Scientist: The target is a bacterial YCII-related domain-containing protein: MFIVSITYTAPLEAIDAALPDHVAFLDRHYAAGVFIASGRKVPRTGGVILAAAASREALSALLAEDPFSRKGLATYQVEEFIPSKSSPDIRKFFDAGK

The starting nanobody, numbered sequentially, is: QVQLQESGGGLVQPGGSLRLSCAASGFTFSSYLMYWVRQAPEKGLEWVSTINKDGSYTYYKDSVKGRFTVSRDNAKNTLYLQMNSLKPEDAAQYYCAKQGPGFNLSSGQLGSRGQGTQVTVSS

The two are predicted to dock like this:
Amino acid sequence: MFIVSITYTAPLEAIDAALPDHVAFLDRHYAAGVFIASGRKVPRTGGVILAAAASREALSALLAEDPFSRKGLATYQVEEFIPSKSSPDIRKFFDAGK
Amino acid sequence: QVQLQESGGGLVQPGGSLRLSCAASGFTFSSYLMYWVRQAPEKGLEWVSTINKDGSYTYYKDSVKGRFTVSRDNAKNTLYLQMNSLKPEDAAQYYCAKQGPGFNLSSGQLGSRGQGTQVTVSS
């Protein structure tokens, strides 16, 4: 399991211009089951993605397709964790279909 | 019990082809993302490919894109890897893996796994 921290390096005007394509990128990987959740940081300095990728390499290849990455609008920090505990309502995302 | 059994490995020349199979039992196969991983001698486990539950999305390591094709037959509980244009660097023990809490490549954990199948590429 991975936490992806996106930090904008471009003005919000450029981010907003690319946002529809970025949302389409997110939606494809939600449909695939690799992305679980995402949201905007507070304050609006970037975003966060929760991902169930097979490895850091698999995740990096996928993140390279993000319009924010391809246009040089953001940087990415990735934290890997081994899911061991969760609330009952989200357990299926950590126990993988249990 | 989750059981995975890999087959279809062998000895091929560079540029050759192999088709790997992974027979799955003891779980609802169609409910899980599936992975192919490999391990060369004295190297760690390496991710090769991912396929989602119904096979509508596939993902590949950059060095195998265009040469390898992952697929699944949920009616037969079987995962496949078609390997074309094989290179010496593809030689490894190949394993299939089920998405789940026991799977973590950074710690060398595959969860439930079979013995793997050996792919050897010789000049």

Colleague: All structures and binding effects here are computed predictions, not laboratory measurements.

Scientist: Is changing the binder's leucine 33 to tyrosine and tyrosine 35 to arginine likely to strengthen binding?

Colleague: No, it is predicted to weaken it greatly. In CDR1, Leu33 grazes target residues 32 to 34, and Tyr35 rests on target Ala54. The mutant has no reliable pose, perhaps because charged arginine suits that nonpolar spot poorly.

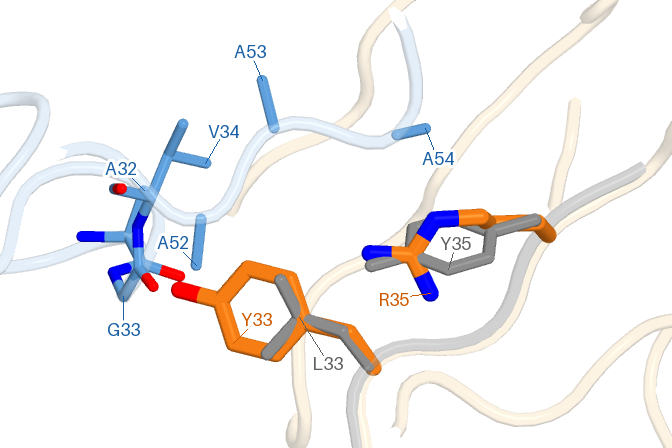
Leucine 33 to tyrosine and tyrosine 35 to arginine on the earlier pose, old side chains gray, new ones orange, and target residues, including Val34 and Ala54, blue. Throughout, dashed lines are the polar contacts of just the one model drawn; the description keeps to bonds found in a majority of the models.

Scientist: With leucine 33 to methionine and phenylalanine 103 to methionine, should we expect improvement?

Colleague: No, expect a steep decline. Phe103 in CDR3 lies against target Ala54, and flexible methionine may replace its flat ring poorly. Without a dependable pose, that is conjecture.

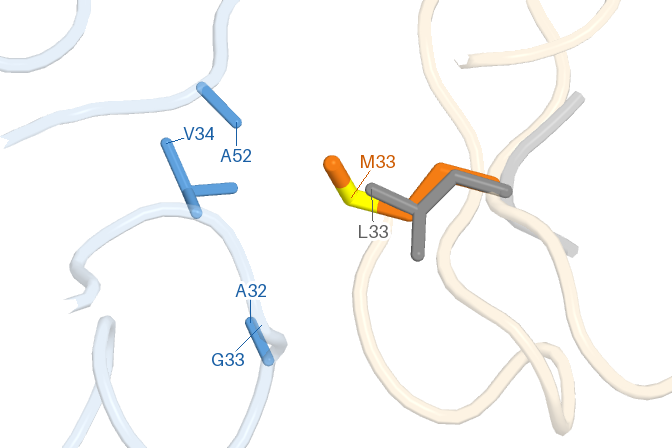
Leucine 33 to methionine, beside target Ala32, Gly33, Val34 and Ala52.

Scientist: Is proline 101 to arginine with asparagine 104 to threonine expected to enhance or reduce affinity?

Colleague: Expected to enhance it, making this the running best. Pro101 touches target Asp95, whereas arginine forms a salt bridge with it, which may outweigh repulsion from target Lys98. Thr104 keeps asparagine's contact with target Ile82 but loses its hydrogen bond to Glu80.

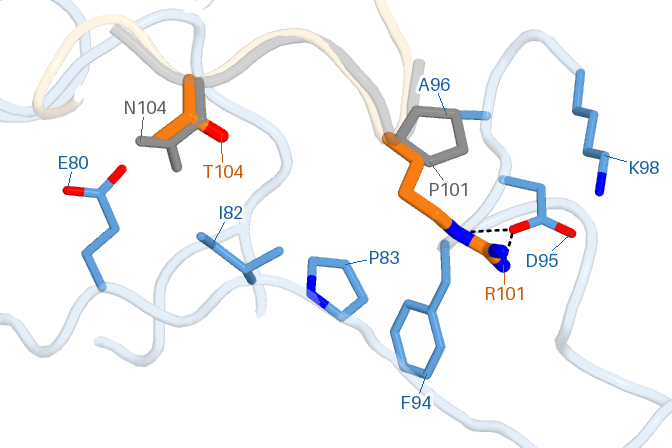
Proline 101 to arginine and asparagine 104 to threonine, with target Glu80, Ile82, Asp95 and Lys98.

Scientist: Choose a label for glycine 102 to leucine with phenylalanine 103 to leucine: beneficial, detrimental or neutral.

Colleague: Strongly detrimental, by prediction. Gly102 has no lasting contact, while Phe103 meets target Ala54. The mutant cannot be placed confidently, and losing that ring is again a possible cause.

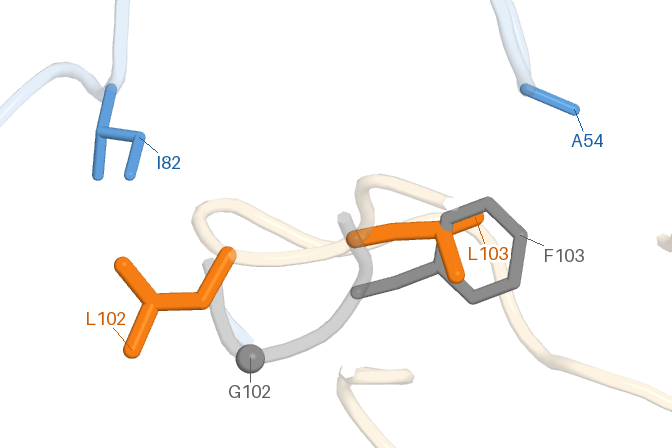
Glycine 102 to leucine and phenylalanine 103 to leucine, near target Ala54 and Ile82.

Scientist: With tyrosine 32 to phenylalanine and leucine 105 to isoleucine, does it bind more or less avidly than the running best?

Colleague: Less avidly, as modelled. Tyr32 touches target Ala96 and hydrogen-bonds to the Gly97 backbone; phenylalanine, lacking the hydroxyl, does neither. Ile105 stays against target Ser55 and adds a backbone hydrogen bond with Ala54, but the binder shifts and loses Arg101's salt bridge.

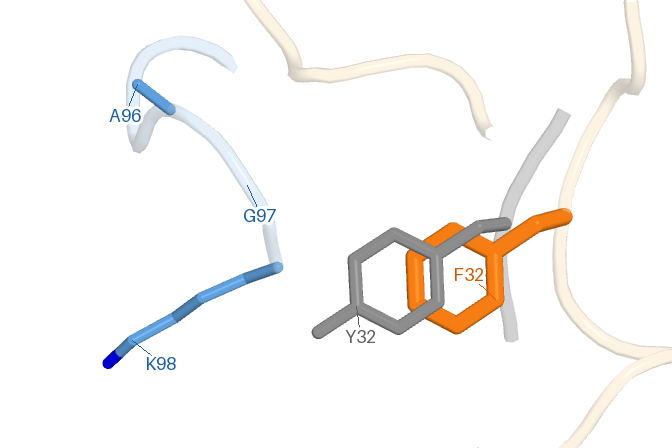
Tyrosine 32 to phenylalanine, with target Ala96, Gly97 and Lys98.

Scientist: Is tyrosine 32 to histidine with serine 106 to arginine bad news for binding?

Colleague: Yes, the prediction is very bad news, with no trustworthy pose. Tyr32 and Ser106 hydrogen-bond to target Gly97 and Glu80 respectively. Histidine may be too short, and arginine too bulky despite its complementary charge.

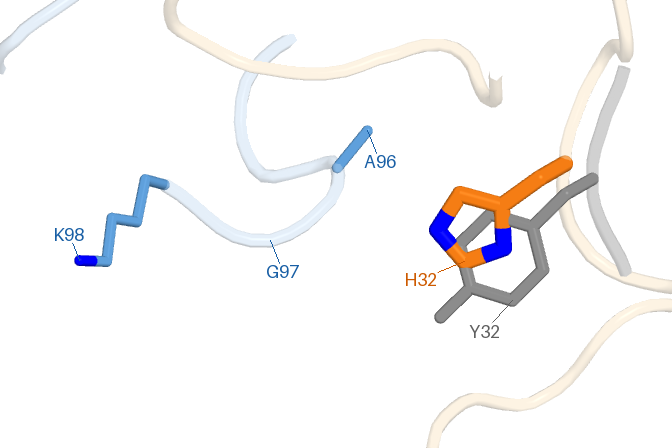
Tyrosine 32 to histidine, with target Ala96, Gly97 and Lys98.

Scientist: Is glutamine 99 to histidine with glycine 102 to leucine likely to strengthen binding?

Colleague: Yes, a large gain is predicted, and both join the running best. Gln99 touches target Ala96; in a shifted pose, His99 hydrogen-bonds to the target's Gly33 backbone and nestles against Val34 and Ala52. Leu102 reaches target Pro83 and Phe94, plausibly burying nonpolar surface that glycine cannot. Binder Tyr32 loses its contacts, while Tyr35 gains a hydrogen bond to the target's Ala54 backbone.

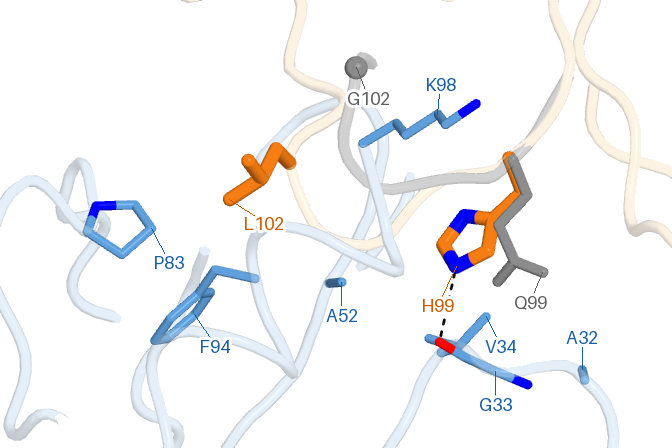
Glutamine 99 to histidine and glycine 102 to leucine, the old binder overlaid on the new pose, with target Gly33, Val34, Pro83 and Phe94.

Scientist: If we revert histidine 99 to glutamine and arginine 101 to proline, should we expect improvement?

Colleague: No, expect a large decline. The pose moves, and glutamine only brushes target Gly33 and Ala52, suggesting histidine's ring fits better. Proline exchanges arginine's hydrogen bond to the target's Phe93 backbone for contact with Pro83, Phe94 and Asp95.

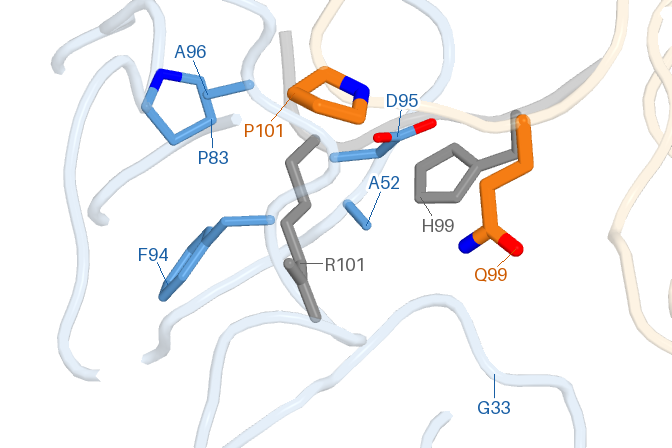
Histidine 99 to glutamine and arginine 101 to proline, with target Gly33, Ala52 and Phe94.

Scientist: Should arginine 101 to proline with leucine 102 to glycine enhance or reduce affinity?

Colleague: It is expected to reduce it sharply. The binder shifts, leaving Pro101 on target Asp95 instead of Phe93. Glycine has no side chain to cover target Pro83 and Phe94, a probable cost.

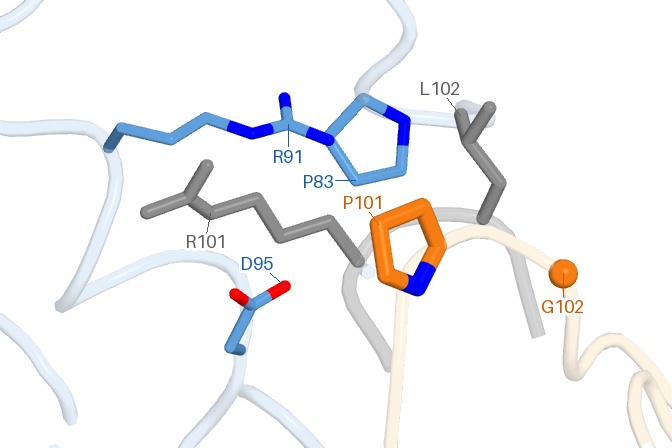
Arginine 101 to proline and leucine 102 to glycine, with target Pro83, Arg91 and Asp95.

Scientist: How would you label histidine 99 to asparagine with leucine 102 to glycine?

Colleague: Highly detrimental, as computed. The pose changes and neither position holds the target steadily. Both smaller residues presumably fall short of the surfaces histidine and leucine cover.

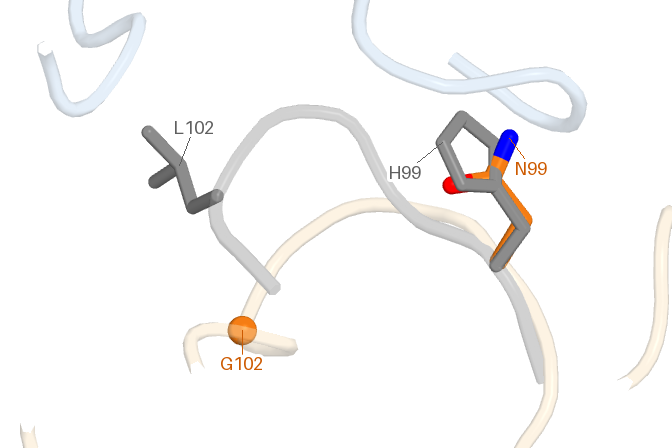
Histidine 99 to asparagine and leucine 102 to glycine, with no target residue near enough to draw.

Scientist: Does tyrosine 59 to histidine with glycine 100 to serine make binding more or less avid?

Colleague: Far less avid, in the prediction. Yet His59 in CDR2 keeps tyrosine's contacts with target Ala61, Leu62 and Glu65, including the hydrogen bond, and Ser100 presses on target Gly97, which glycine only skims. Arg101 and Leu105 lose packing against target Gly97 and Ala54 respectively, but that hardly explains such a drop.

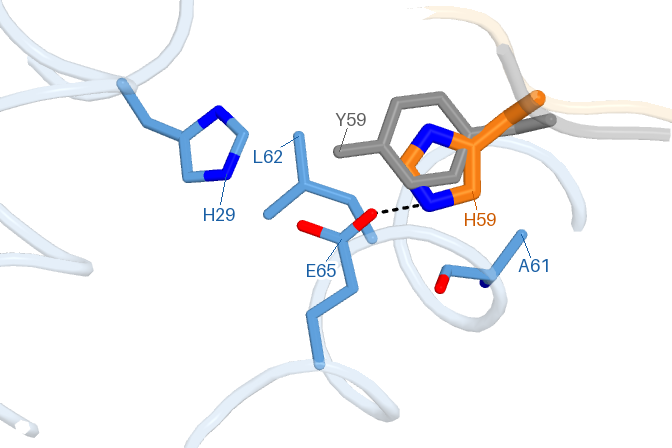
Tyrosine 59 to histidine, among target His29, Ala61, Leu62 and Glu65.

Scientist: Is tyrosine 35 to threonine with leucine 102 to phenylalanine bad news?

Colleague: Yes, predicted binding is far poorer, and no convincing pose emerges. Threonine probably cannot reach the target's Ala54 backbone as tyrosine does, and phenylalanine may crowd leucine's place against target Pro83 and Phe94.

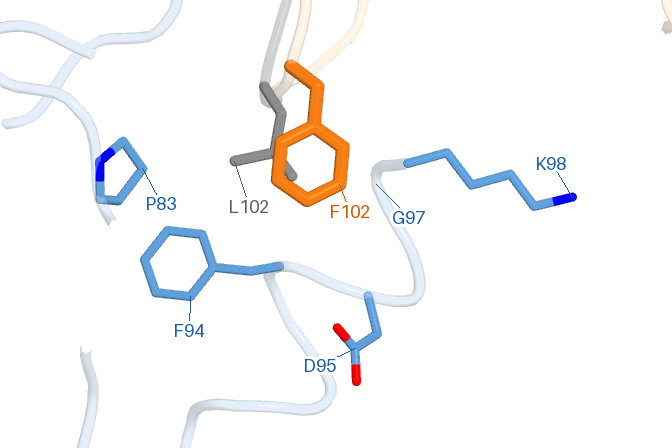
Leucine 102 to phenylalanine on the earlier pose, near target Pro83 and Phe94.

Scientist: Is lysine 53 to tyrosine with phenylalanine 103 to methionine likely to strengthen binding?

Colleague: No, weaker binding is expected. Lys53 in CDR2 hydrogen-bonds to the target backbone at Ala31; tyrosine bonds at Ala96 instead. Met103 still touches target Ala54, but the binder moves and Tyr35 loses its hydrogen bond there, which may contribute.

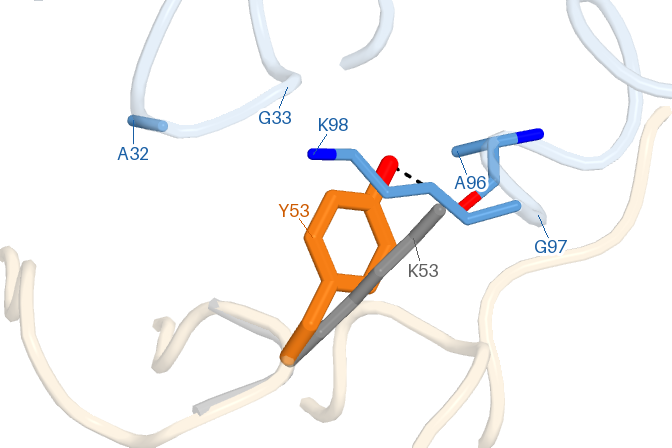
Lysine 53 to tyrosine, with target Gly33, Ala96 and Lys98.

Scientist: With arginine 101 to phenylalanine and leucine 102 to lysine, should the binder improve?

Colleague: No, expect a severe decline. In an altered pose, Phe101 leaves arginine's partner, target Phe93, and spreads over a patch including Pro83 and Phe94. Lys102 sits against target Ile82 instead, its charge perhaps unsuited to leucine's nonpolar site.

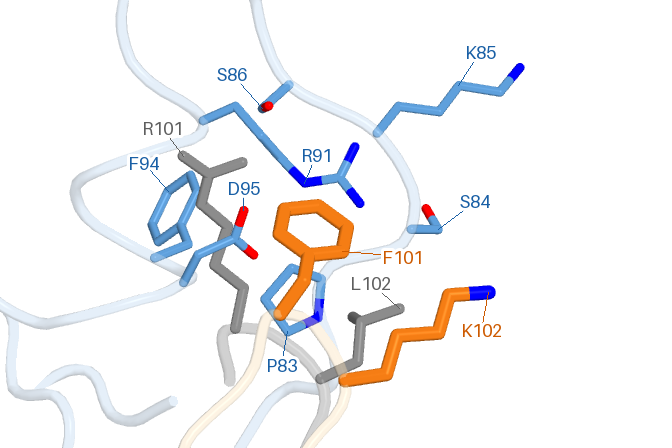
Arginine 101 to phenylalanine and leucine 102 to lysine, with target Pro83, Arg91 and Phe94.

Scientist: Is asparagine 52 to threonine with arginine 101 to proline affinity-enhancing or affinity-reducing?

Colleague: Expected to be enhancing, so both enter the running best. Asn52 has no stable contact, and threonine just grazes target Ala32. Proline loses arginine's hydrogen bond but settles against target Phe93, Phe94 and Gly97, plausibly a good setting for its nonpolar ring. Binder Tyr59 switches its hydrogen bond from target Glu65 to His29. The earlier proline mutants may therefore suffer mainly from losing His99 or Leu102.

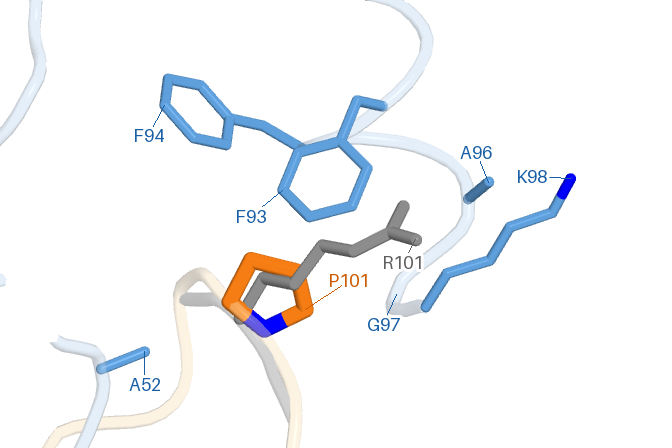
Arginine 101 to proline, beside target Phe93, Phe94 and Gly97.

Scientist: Is the binder's tyrosine 32 to arginine with lysine 98 to glutamate beneficial, detrimental or neutral?

Colleague: Predicted to be very detrimental. Tyr32 has no steady contact by now, Lys98 only skims target Gly97, and neither replacement engages the target. The contacts leave this unexplained.

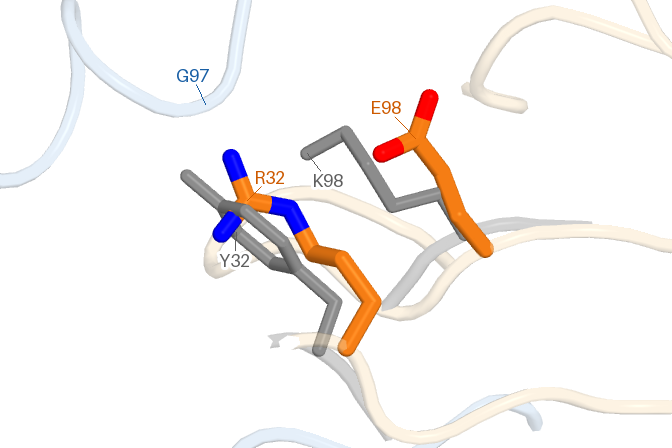
Tyrosine 32 to arginine and lysine 98 to glutamate, with target Gly97.

Scientist: Which design is best overall?

Colleague: The one carrying Thr52, His99, Leu102 and Thr104, with Pro101 restored. It has a confidently modelled interface and is predicted to bind far better than the start: QVQLQESGGGLVQPGGSLRLSCAASGFTFSSYLMYWVRQAPEKGLEWVSTITKDGSYTYYKDSVKGRFTVSRDNAKNTLYLQMNSLKPEDAAQYYCAKHGPLFTLSSGQLGSRGQGTQVTVSS

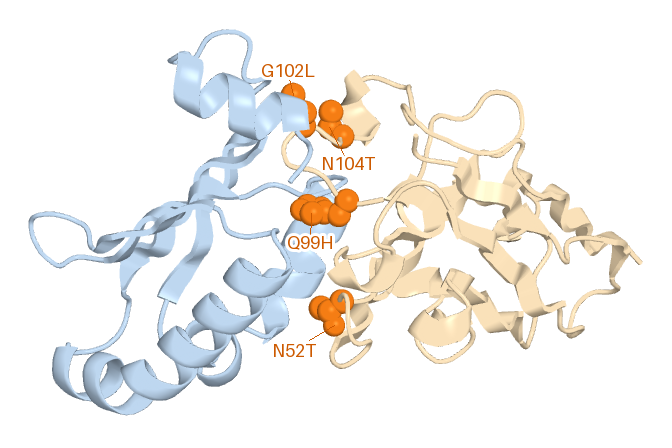
The final complex, target pale blue and binder pale orange, with side chains that differ from the start as orange spheres.

Scientist: What does this target want from a binder?

Colleague: The predictions favor nonpolar packing supported by hydrogen bonds, though paired replacements leave individual credit uncertain. In CDR3, that means histidine at 99 against target Gly33, Val34 and Ala52; proline at 101 and leucine at 102 over target Pro83, Phe93 and Phe94; and small hydroxyl-bearing residues at 104 and 106 for target Glu80.

Binder Tyr35, Phe103 and Leu105 surround target Ala54. The aromatic Trp47 and Tyr59 cover the target helix from Glu57 to Glu65, and binder Lys61 pairs with target Glu57.

The predictions argue against shrinking binder residues 35, 99 or 102, putting positive charges at 35, 102 or 106, and giving up Tyr32, Tyr59 or Phe103.